# Walking a Three-Helix Binder Across a CYTH Domain

The target is a CYTH domain protein from Bacteria.

Target sequence: MTAEREIKKEIKSAQELQRLLECLPAPIKHSLQLNLYIDTNDGRLADSGQSFRLRVSTDKAWATLKSERRIEQGAFVCDEYEQAVDRKQAIEWLLHIGQFPVLDGKLFAGFLPEFRMLQVKNWAITHRIVSHFKGLVFEMDETMFSDGSFDWEVEIECDDPDFANAVLLEVANNAGIELGDQTLTKQARAMARKPVYQPWIPTGQASLGIPSGVLQK

Starting binder sequence: MITKEDVEKAYEKKKKFLEKNGIDPEKAFKIMKAAAVASAIIRGDDLTDDDIKTLFKDLLNKR

Here is the predicted structure of the unmutated complex.
């Protein structure tokens, strides 16, 4: 378990994201992530102030359990339990053909209900862009949510929130943009939306009620 | 030779087909693109940074 401390700001559009990127060093990483937000049917984790997700990329998967967030010195702080999991097993569980991935019982003990009670409640697809500037790691996300809507944000994990905020404001000023406040986690924002489609189900026709064969033409 | 006009005509034909079947074509195209992105992730495709940028840019487009 580690404490996660970060500052987080809203980027108001794809265009403003591009302007911000032009004022940062070239990105060191781009990643494409399927975020699967998990709880029991009746929301037991959310009721206890926790959030649970599987994140799947093309080559890795992670399970993450976060405690209820708090504010310390102008930064968001939570306790985080994170474990790399078998990617194939994560996908098989997602497709309802396998069991939930094996987790370290000591890391997750007492926090998770029985795995058979867990289900994907919502999802998002994120393009994460990482740049390093002045000793800080800038994580810029553009996200499509389950209803087809988008948002953009920048996060900086930091030991010194005042320094991180000052550097971020300098970059935003140089880019000629004004960043917005973002007080909600990506999972909270995703959970507020009504899913239209589950993109991991083969071809979206049946899941949308669309007649077979219409979209495949 | 395929012209830009030929491509545009093909797009409009698919749009009309979806509308005739009561399907919002903008929503359907976005959902098909999201499914393609999810499939690439699930298959474990070896995507370059440019591939990722292109795939997500396509999601942002209304088509």
């Amino acid at each position: 378990m580690t404490a996660e401390r970060e500052i987080k700001k809203e980027i108001k559009s794809a265009q403003e994201l591009q302007r911000l990127l032009e004022c940062l060093p070239a990105p060191i990483k781009h990643s494409l992530q399927l975020n699967l937000y998990i709880d029991t049917n009746d929301g037991r984790l959310a009721d206890s102030g926790q959030s649970f997700r599987l994140r799947v990329s093309t080559d890795k998967a992670w399970a993450t359990l976060k405690s209820e967030r708090r504010i310390e010195q102008g930064a968001f702080v939570c306790d985080e339990y994170e474990q790399a999991v078998d990617r194939k097993q994560a996908i098989e569980w997602l497709l309802h053909i396998g069991q939930f991935p094996v987790l370290d019982g000591k890391l997750f003990a007492g926090f998770l209900p029985e795995f058979r009670m867990l289900q994907v409640k919502n999802w998002a697809i994120t393009h994460r862009i990482v740049s390093h500037f002045k000793g800080l790691v800038f994580e810029m996300d553009e996200t499509m949510f389950s209803d087809g809507s988008f948002d953009w944000e920048v996060e900086i994990e930091c030991d010194d929130p005042d320094f991180a905020n000052a550097v971020l404001l300098e970059v935003a000023n140089n880019a000629g943009i004004e960043l917005g406040d973002q007080t909600l986690t990506k999972q909270a924002r995703a959970m507020a939306r009504k899913p239209v489609y589950q993109p991991w189900i083969p071809t979206g026709q049946a899941s949308l009620g669309i007649p077979s064969g219409v979209l495949q033409k | 030779m395929i012209t830009k006009e030929d491509v545009e005509k093909a797009y409009e034909k698919k749009k009309k087909f979806l509308e005739k079947n009561g399907i919002d074509p903008e929503k359907a195209f976005k959902i098909m693109k999201a499914a393609a992105v999810a499939s690439a992730i699930i298959r474990g495709d070896d995507l370059t940074d440019d591939d990722i940028k292109t795939l997500f840019k396509d999601l942002l487009n209304k088509r």

All the structures and binding outcomes described here were computed from predicted models of the interface, and none has been measured.

## Helix 2 and the end of helix 3

Trial 1 made three mutations in the starting design: I31M and S39Q on helix 2, and L60R near the end of helix 3. Together they were predicted to strengthen binding, and all three were carried forward. Binder Ile31 had packed against target Val196, Tyr197 and Leu208; Met31 kept the first two. Ser39 had made no steady contact, but the side chain of Gln39 hydrogen-bonded to the target's backbone at Pro199 and Trp200. Leu60 had touched only target Phe150. Arg60 kept that contact, reached Ala14 and formed a salt bridge with Glu142. Pairing a positive side chain with this acidic residue probably helped, though no mutation was tested alone.

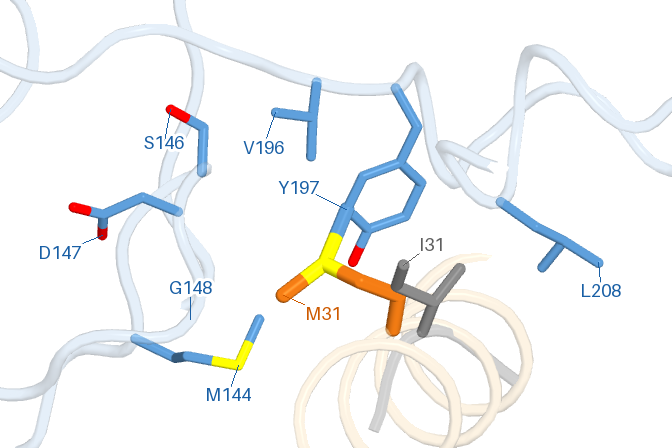
Close-up of I31M, with the old side chain in gray, the new one in orange and target residues Val196, Tyr197 and Leu208 among those in blue. Only one of the repeated predictions is pictured each time, with dashes for its possible hydrogen bonds; the text counts only contacts that most of the models share.

## Helix 3 and the loop before it

Trial 2 combined L47Y, in the loop between helices 2 and 3, with L55I and F56L on helix 3. The predicted effect was strongly negative, and the best design so far stayed as it was. Tyr47 and Ile55 both packed on target Leu32, which the original leucines had only grazed. Phe56 had covered a broad patch: Leu32, Ile125, Thr126, His127, Glu142, Thr143 and Phe150. Leu56 kept only His127 and Glu142. Binder Lys30 also lost its contacts with Met144 and Phe150. Because the three mutations came together, the large drop can't be assigned to any one of them.

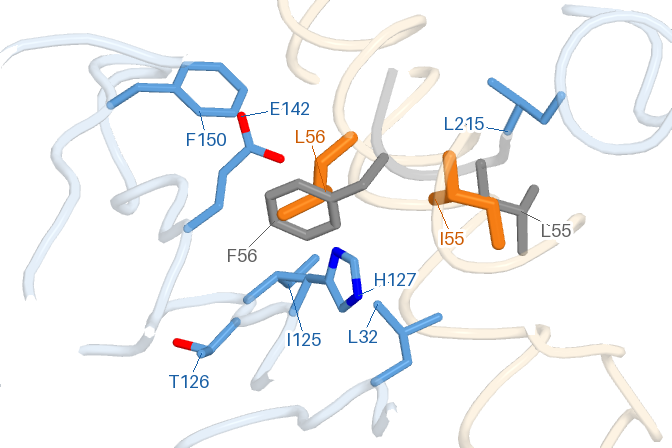
Close-up of F56L and L55I, with target residues Leu32, Ile125, His127, Glu142 and Phe150 among those drawn.

Trial 3 tested D51E alone, also on helix 3. It was predicted to be harmless, leaving affinity about where it was, and it was not carried forward. Neither Asp51 nor Glu51 made a steady contact with the target. The two side chains carry the same charge and differ little in length, which probably explains the flat result. Elsewhere, binder Leu18 gained target Ile210 while Val37 lost Ile125.

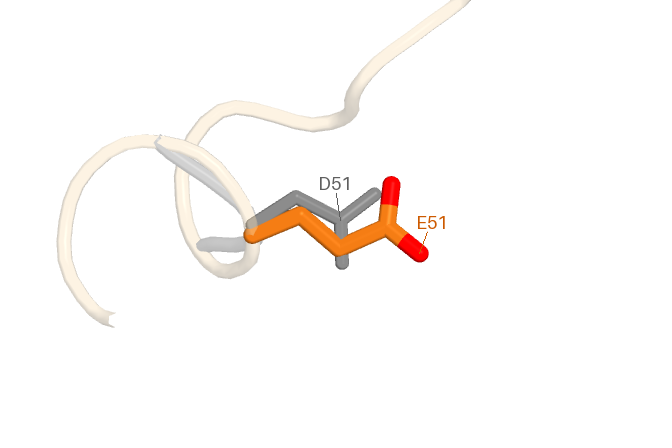
Close-up of D51E, where no target residue is close enough to be drawn.

## Helix 2 and its neighbor, helix 1

Trial 4 placed M31F, A35V and R43E along helix 2. Predicted affinity fell, and the mutations were dropped. Phe31 held on to target Tyr197 but exchanged Val196 for Leu208. Val35 kept Pro199 and added Leu215. Glu43, like Arg43 before it, only brushed target Arg87, so the switch to an opposite charge brought no salt bridge. Meanwhile Gln39 lost its hydrogen bond to the backbone of Pro199, which may have contributed to the decline. The trial doesn't show which mutation was responsible.

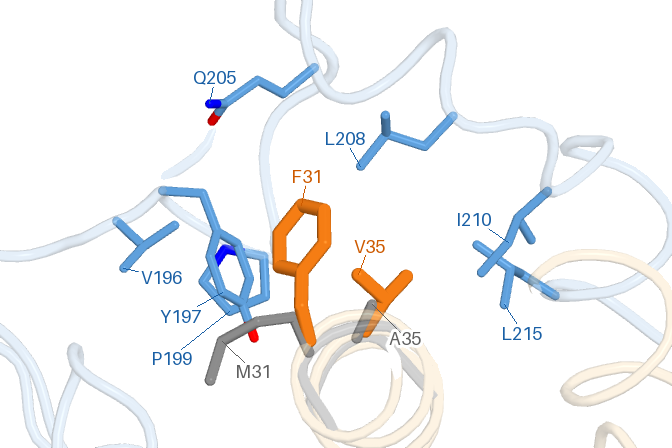
Close-up of M31F and A35V, with target residues Val196, Tyr197, Pro199, Leu208 and Leu215 among those drawn.

Trial 5 joined N21Y on helix 1 to I42M on helix 2. Binding was predicted to be essentially unchanged, so the best design so far kept Asn21 and Ile42. Tyr21 gave up the contact Asn21 had made with target Val214. Met42 preserved the backbone hydrogen bond to Arg87 and the packing on Ile91 and Trp200, and it also reached Leu94 and Leu95. Binder Lys14 and Met32 each picked up Leu215. Methionine is long and nonpolar, so it plausibly suits this greasy pocket as well as isoleucine does, but the extra contacts brought no predicted gain.

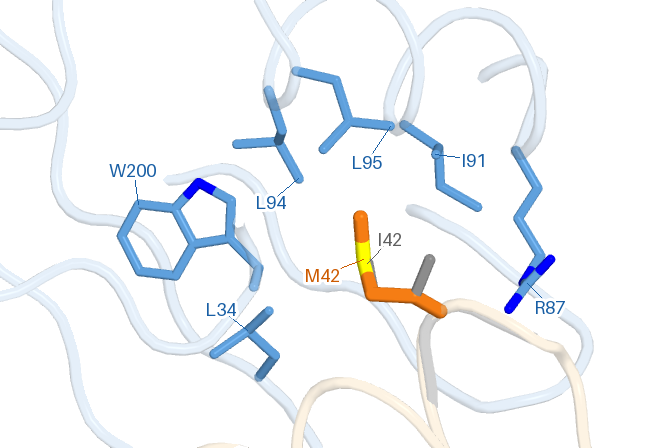
Close-up of I42M, with target residues Leu34, Arg87, Ile91, Leu94, Leu95 and Trp200 drawn.

Trial 6 returned to helix 2 with M31L and A34T. Again the predicted effect was close to neutral, and neither mutation was kept. Leu31 stayed on target Tyr197, lost Val196, gained Leu208 and made a backbone hydrogen bond to Tyr197. Thr34 held Met144 and added Trp123 and Pro199. Against these gains, Lys30 lost Phe150 and Ala35 lost Pro199, while Met32 gained Leu215. Gains and losses may simply have balanced.

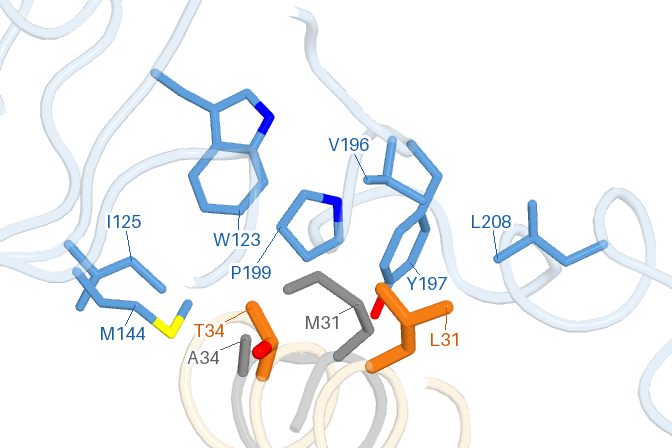
Close-up of M31L and A34T, with target residues Trp123, Met144, Val196, Tyr197, Pro199 and Leu208 among those drawn.

Trial 7 paired A28G with K33L, both on helix 2. This pair was predicted to enhance affinity, and both mutations joined the best design so far. Neither position made a steady contact with the target, before or after. The changes at the interface were indirect: Phe17 on helix 1 gained target Ile210, and the side chain of Gln39 added a hydrogen bond to the backbone of Ile201, while Lys30 lost Phe150 and Phe56 lost Thr143. Contacts alone don't explain the improvement, and the two mutations were not separated.

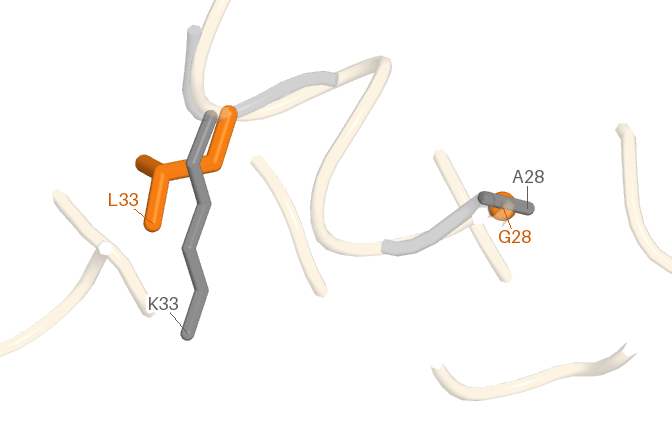
Close-up of K33L and A28G, where no target residue is close enough to be drawn.

Trial 8 tested N21D by itself on helix 1. It was expected to leave affinity about the same, and Asn21 stayed. By this stage Asn21 no longer had a steady target contact, and Asp21 made none either. Binder Met32 gained target Ile210 as Phe17 lost it. A new negative charge that meets nothing on the target would plausibly matter little.

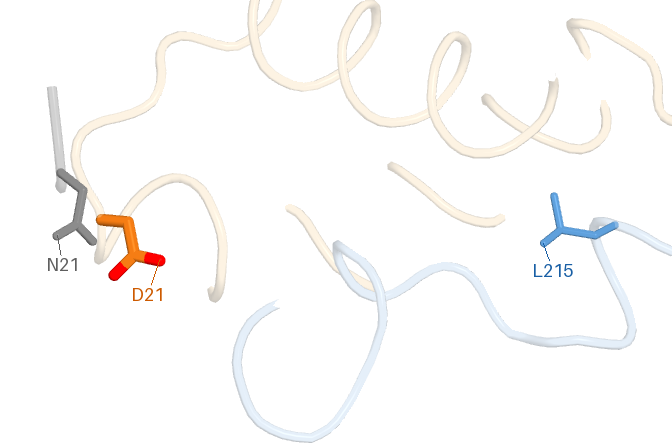
Close-up of N21D, with target residue Leu215 drawn.

## The middle of helix 2 and the length of helix 3

Trial 9 brought in A38Y, midway along helix 2, and D45H, in the loop that follows. Together they were predicted to weaken binding severely, and they were not carried forward. Ala38 had packed on target Pro199; Tyr38 kept that contact and added Leu34 and Trp200. His45 grazed Thr58 much as Asp45 had. Around them, however, Ala35 lost Pro199, and Gln39 lost its hydrogen bonds to the backbone of Pro199 and Ile201. The bulk of tyrosine may have disturbed these neighbors, though D45H was changed too.

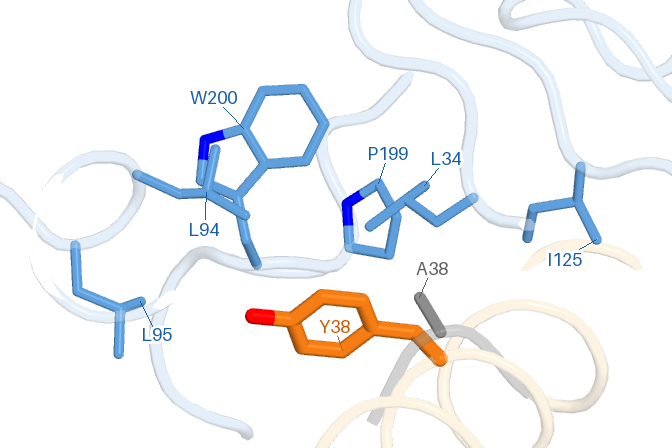
Close-up of A38Y, with target residues Leu34, Leu94, Leu95, Ile125, Pro199 and Trp200 drawn.

Trial 10 changed all three helices: D6N on helix 1, K27E at the start of helix 2 and F56Y on helix 3. The combination was predicted to be very harmful, and none of it was retained. The binder was modelled in a different position on the target. There, Tyr56 hydrogen-bonded to target Glu92 and packed on Glu92, Leu95 and Ile97, while Glu27 formed a salt bridge with Arg87 and packed on Thr58. Position 6 had no steady contact in either case. With the whole binder moved, the contacts can't show which mutation was at fault.

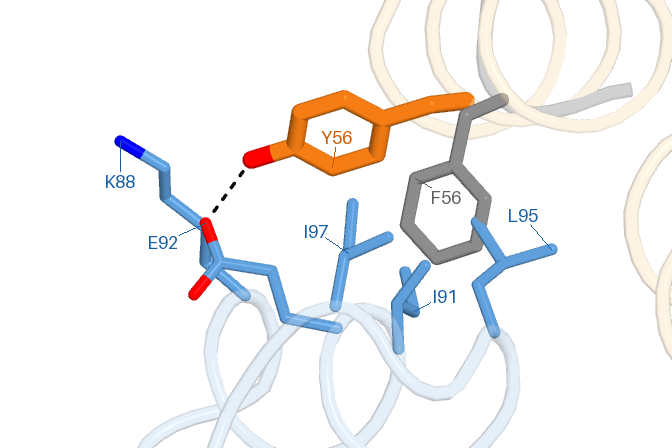
Close-up of F56Y, with the old binder laid onto the new pose and target residues Lys88, Ile91, Glu92, Leu95 and Ile97 drawn.

Trial 11 combined A38W on helix 2 with I52F on helix 3. Predicted affinity dropped sharply, and the best design so far was unchanged. Trp38 touched many target residues: Leu34, Leu36, Leu94, Trp123, Ile125, Tyr197, Pro199 and Trp200. Phe52 kept His30 and Leu32 but lost Ser31 and His127. The binder shifted, and Gln39 lost its hydrogen bonds to Pro199 and Ile201. Both new side chains are larger than the old ones, so crowding is a reasonable inference, but the trial can't divide the blame.

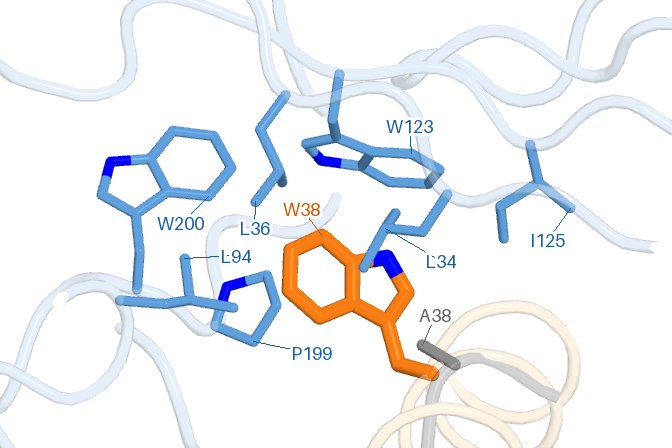
Close-up of A38W, with target residues Leu34, Leu36, Leu94, Trp123, Ile125, Pro199 and Trp200 drawn.

Trial 12 made two conservative swaps on helix 3, I52L and R60K. The pair was nonetheless predicted to reduce affinity greatly, and Ile52 and Arg60 were kept. Leu52 lost only Ser31 from the set His30, Ser31, Leu32 and His127. Lys60 retained the salt bridge with target Glu142 and the packing on Ala14 and Phe150, and it added Trp152. Lys30 even gained a hydrogen bond to the backbone of Gly148. Small losses by Phe17 and Phe56 hardly account for so large a fall, so the contacts leave it unexplained.

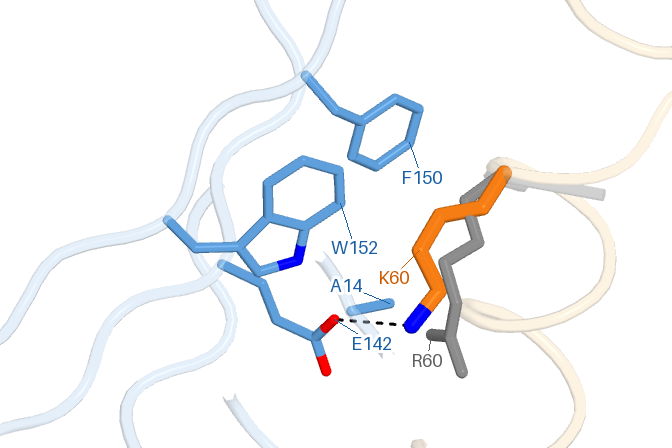
Close-up of R60K, with target residues Ala14, Glu142, Phe150 and Trp152 drawn.

## Helix 2 and the loop after it

Trial 13 introduced K30A and A36L on helix 2. They were predicted to be strongly harmful as a pair, and both were set aside. Lys30 had made only light contact with target Gly148, and Ala30 packed there. Position 36 had no steady contact with either side chain. Ala34 gained Trp123, whereas Phe17 lost Ile210 and Phe56 lost Thr126. These modest changes don't explain the size of the effect.

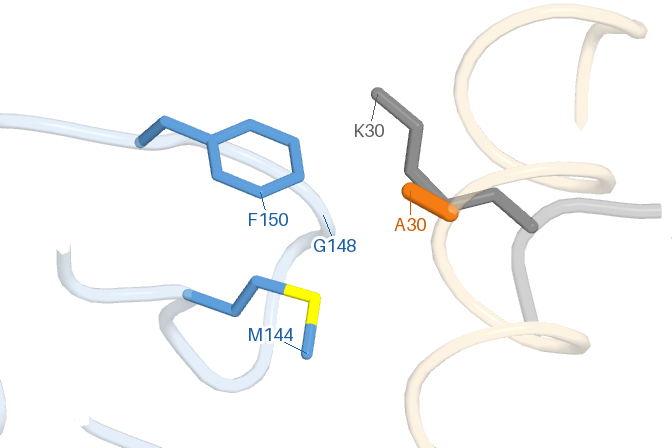
Close-up of K30A, with target residues Met144, Gly148 and Phe150 drawn.

Trial 14 put I41P and R43Y near the end of helix 2. Binding was predicted to be far weaker, and neither mutation was carried forward. Ile41 had packed on target Leu32, Leu34, Val56 and Ser57, with a backbone hydrogen bond to Arg87. Pro41 kept none of this, Tyr43 made no steady contact, and the binder settled in a different position. Proline generally disrupts helices, so it is a likely contributor, although R43Y came with it.

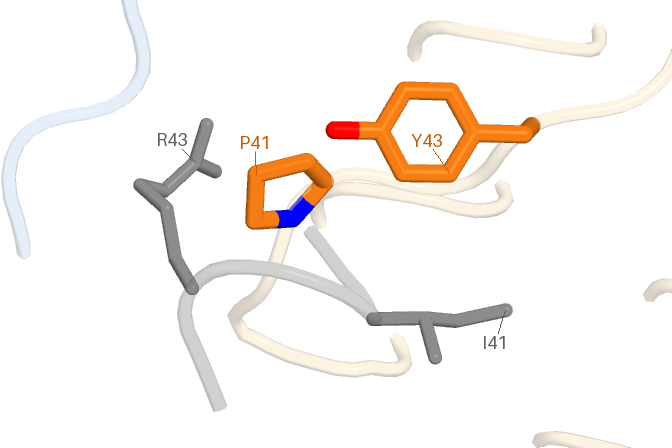
Close-up of I41P and R43Y, with the old binder laid onto the new pose and no target residue close enough to be drawn.

Trial 15 changed one residue, G44V, in the loop just after helix 2. The predicted effect was heavily negative, so Gly44 remained. Both side chains only skimmed target Thr58 and Arg87. Met31 gained a backbone hydrogen bond to Tyr197, but Phe17 lost Ile210, Ala34 lost Tyr197 and Ala35 lost Pro199. Glycine is unusually flexible and valine is not, so the cost may lie in the shape of the loop.

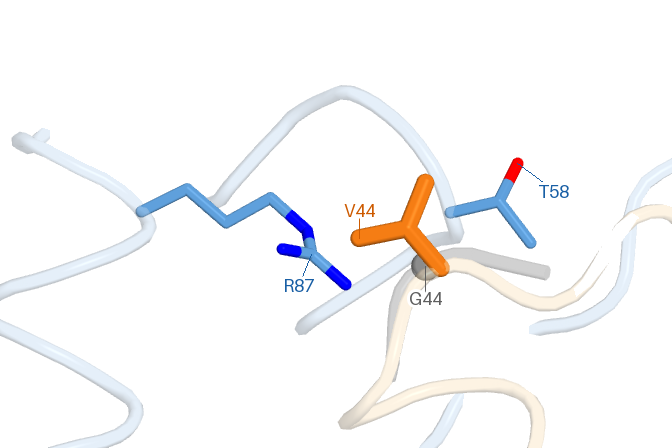
Close-up of G44V, with target residues Thr58 and Arg87 drawn.

Trial 16 gathered I2S near the start of the chain, A38L on helix 2 and L59K on helix 3. It was predicted to weaken binding by a wide margin, and all three were rejected. Leu38 kept target Pro199 and added Leu34 and Trp200. Lys59 lost the contact Leu59 had made with Met144, and residue 2 touched nothing steadily either way. The binder shifted, Ala35 lost Pro199, and Gln39 lost its hydrogen bond to Ile201. Replacing a nonpolar side chain with a charged one at position 59 may have hurt, but the trial doesn't isolate it.

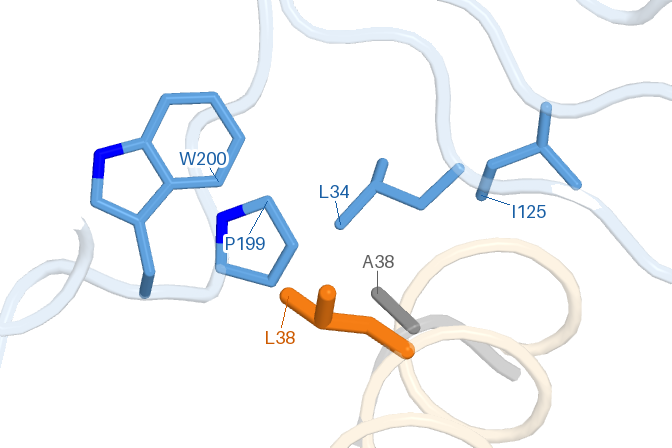
Close-up of A38L, with target residues Leu34, Ile125, Pro199 and Trp200 drawn.

## Position 56 on helix 3

Trial 17 tested F56M alone. It was predicted to be helpful, and Met56 entered the best design so far. Phe56 had packed on target Leu32, Ile125, Thr126, His127, Glu142 and Phe150; Met56 kept only His127 and Glu142. Phe17, Ala34 and Lys53 also lost contacts, with Ile210, Met144 and His30 respectively. The contacts therefore don't explain the gain, which is a useful warning against judging a side chain by how much it touches.

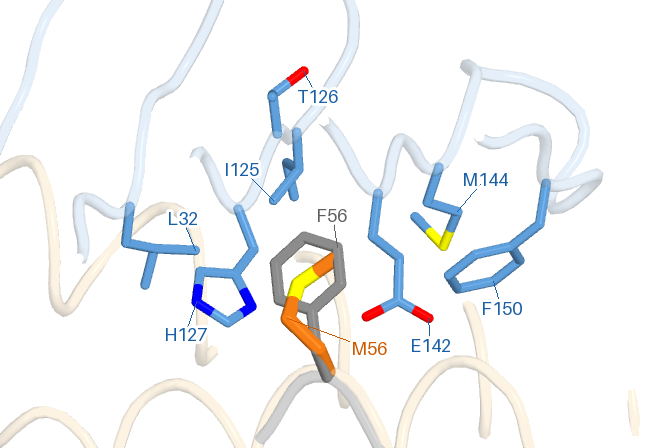
Close-up of F56M, with target residues Leu32, Ile125, Thr126, His127, Glu142, Met144 and Phe150 drawn.

## The final design

The best design overall was the one that emerged from trial 17. It carries A28G, I31M, K33L, S39Q, F56M and L60R, and is predicted to bind far more strongly than the starting design.

Final binder sequence: MITKEDVEKAYEKKKKFLEKNGIDPEKGFKMMLAAAVAQAIIRGDDLTDDDIKTLMKDLRNKR

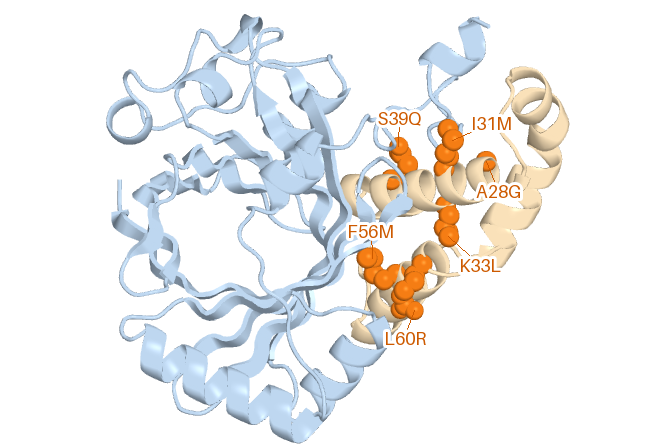
The whole final complex, with the target in pale blue, the binder in pale orange and the side chains that differ from the start as orange spheres.

## What this target wants from a binder

The predictions favor a helix 2 that lies closely against the target. At position 31, a medium-sized nonpolar side chain suits target Tyr197: methionine was kept and leucine did about as well, while phenylalanine appeared only in a weaker combination. Position 38, against Pro199, seems to want small alanine. Tyrosine, tryptophan and leucine all added contacts there, yet each came in a much weaker design, always alongside other mutations. Glutamine at 39 offers a side chain that can hydrogen-bond to the target's backbone around Pro199 and Trp200. Isoleucine at 41 and a nonpolar residue at 42 fill greasy surfaces, and both make backbone hydrogen bonds to Arg87. Proline at 41 is best avoided, as is valine at Gly44, the one clear single-mutation loss.

On helix 3, the predictions favor isoleucine at 52, facing His30, Leu32 and His127, though leucine and phenylalanine were tried only in combinations. Methionine at 56 is the best supported choice, having been tested alone. Nonpolar leucine at 59 and a positive charge at 60, near Glu142, also look sensible; lysine kept the salt bridge, but its trial cannot say whether it matches arginine. Positions 21 and 51 tolerated change. The broadest lesson is that added contacts did not reliably bring better predictions, so a new side chain should also leave its neighbors' contacts and the binder's placement intact.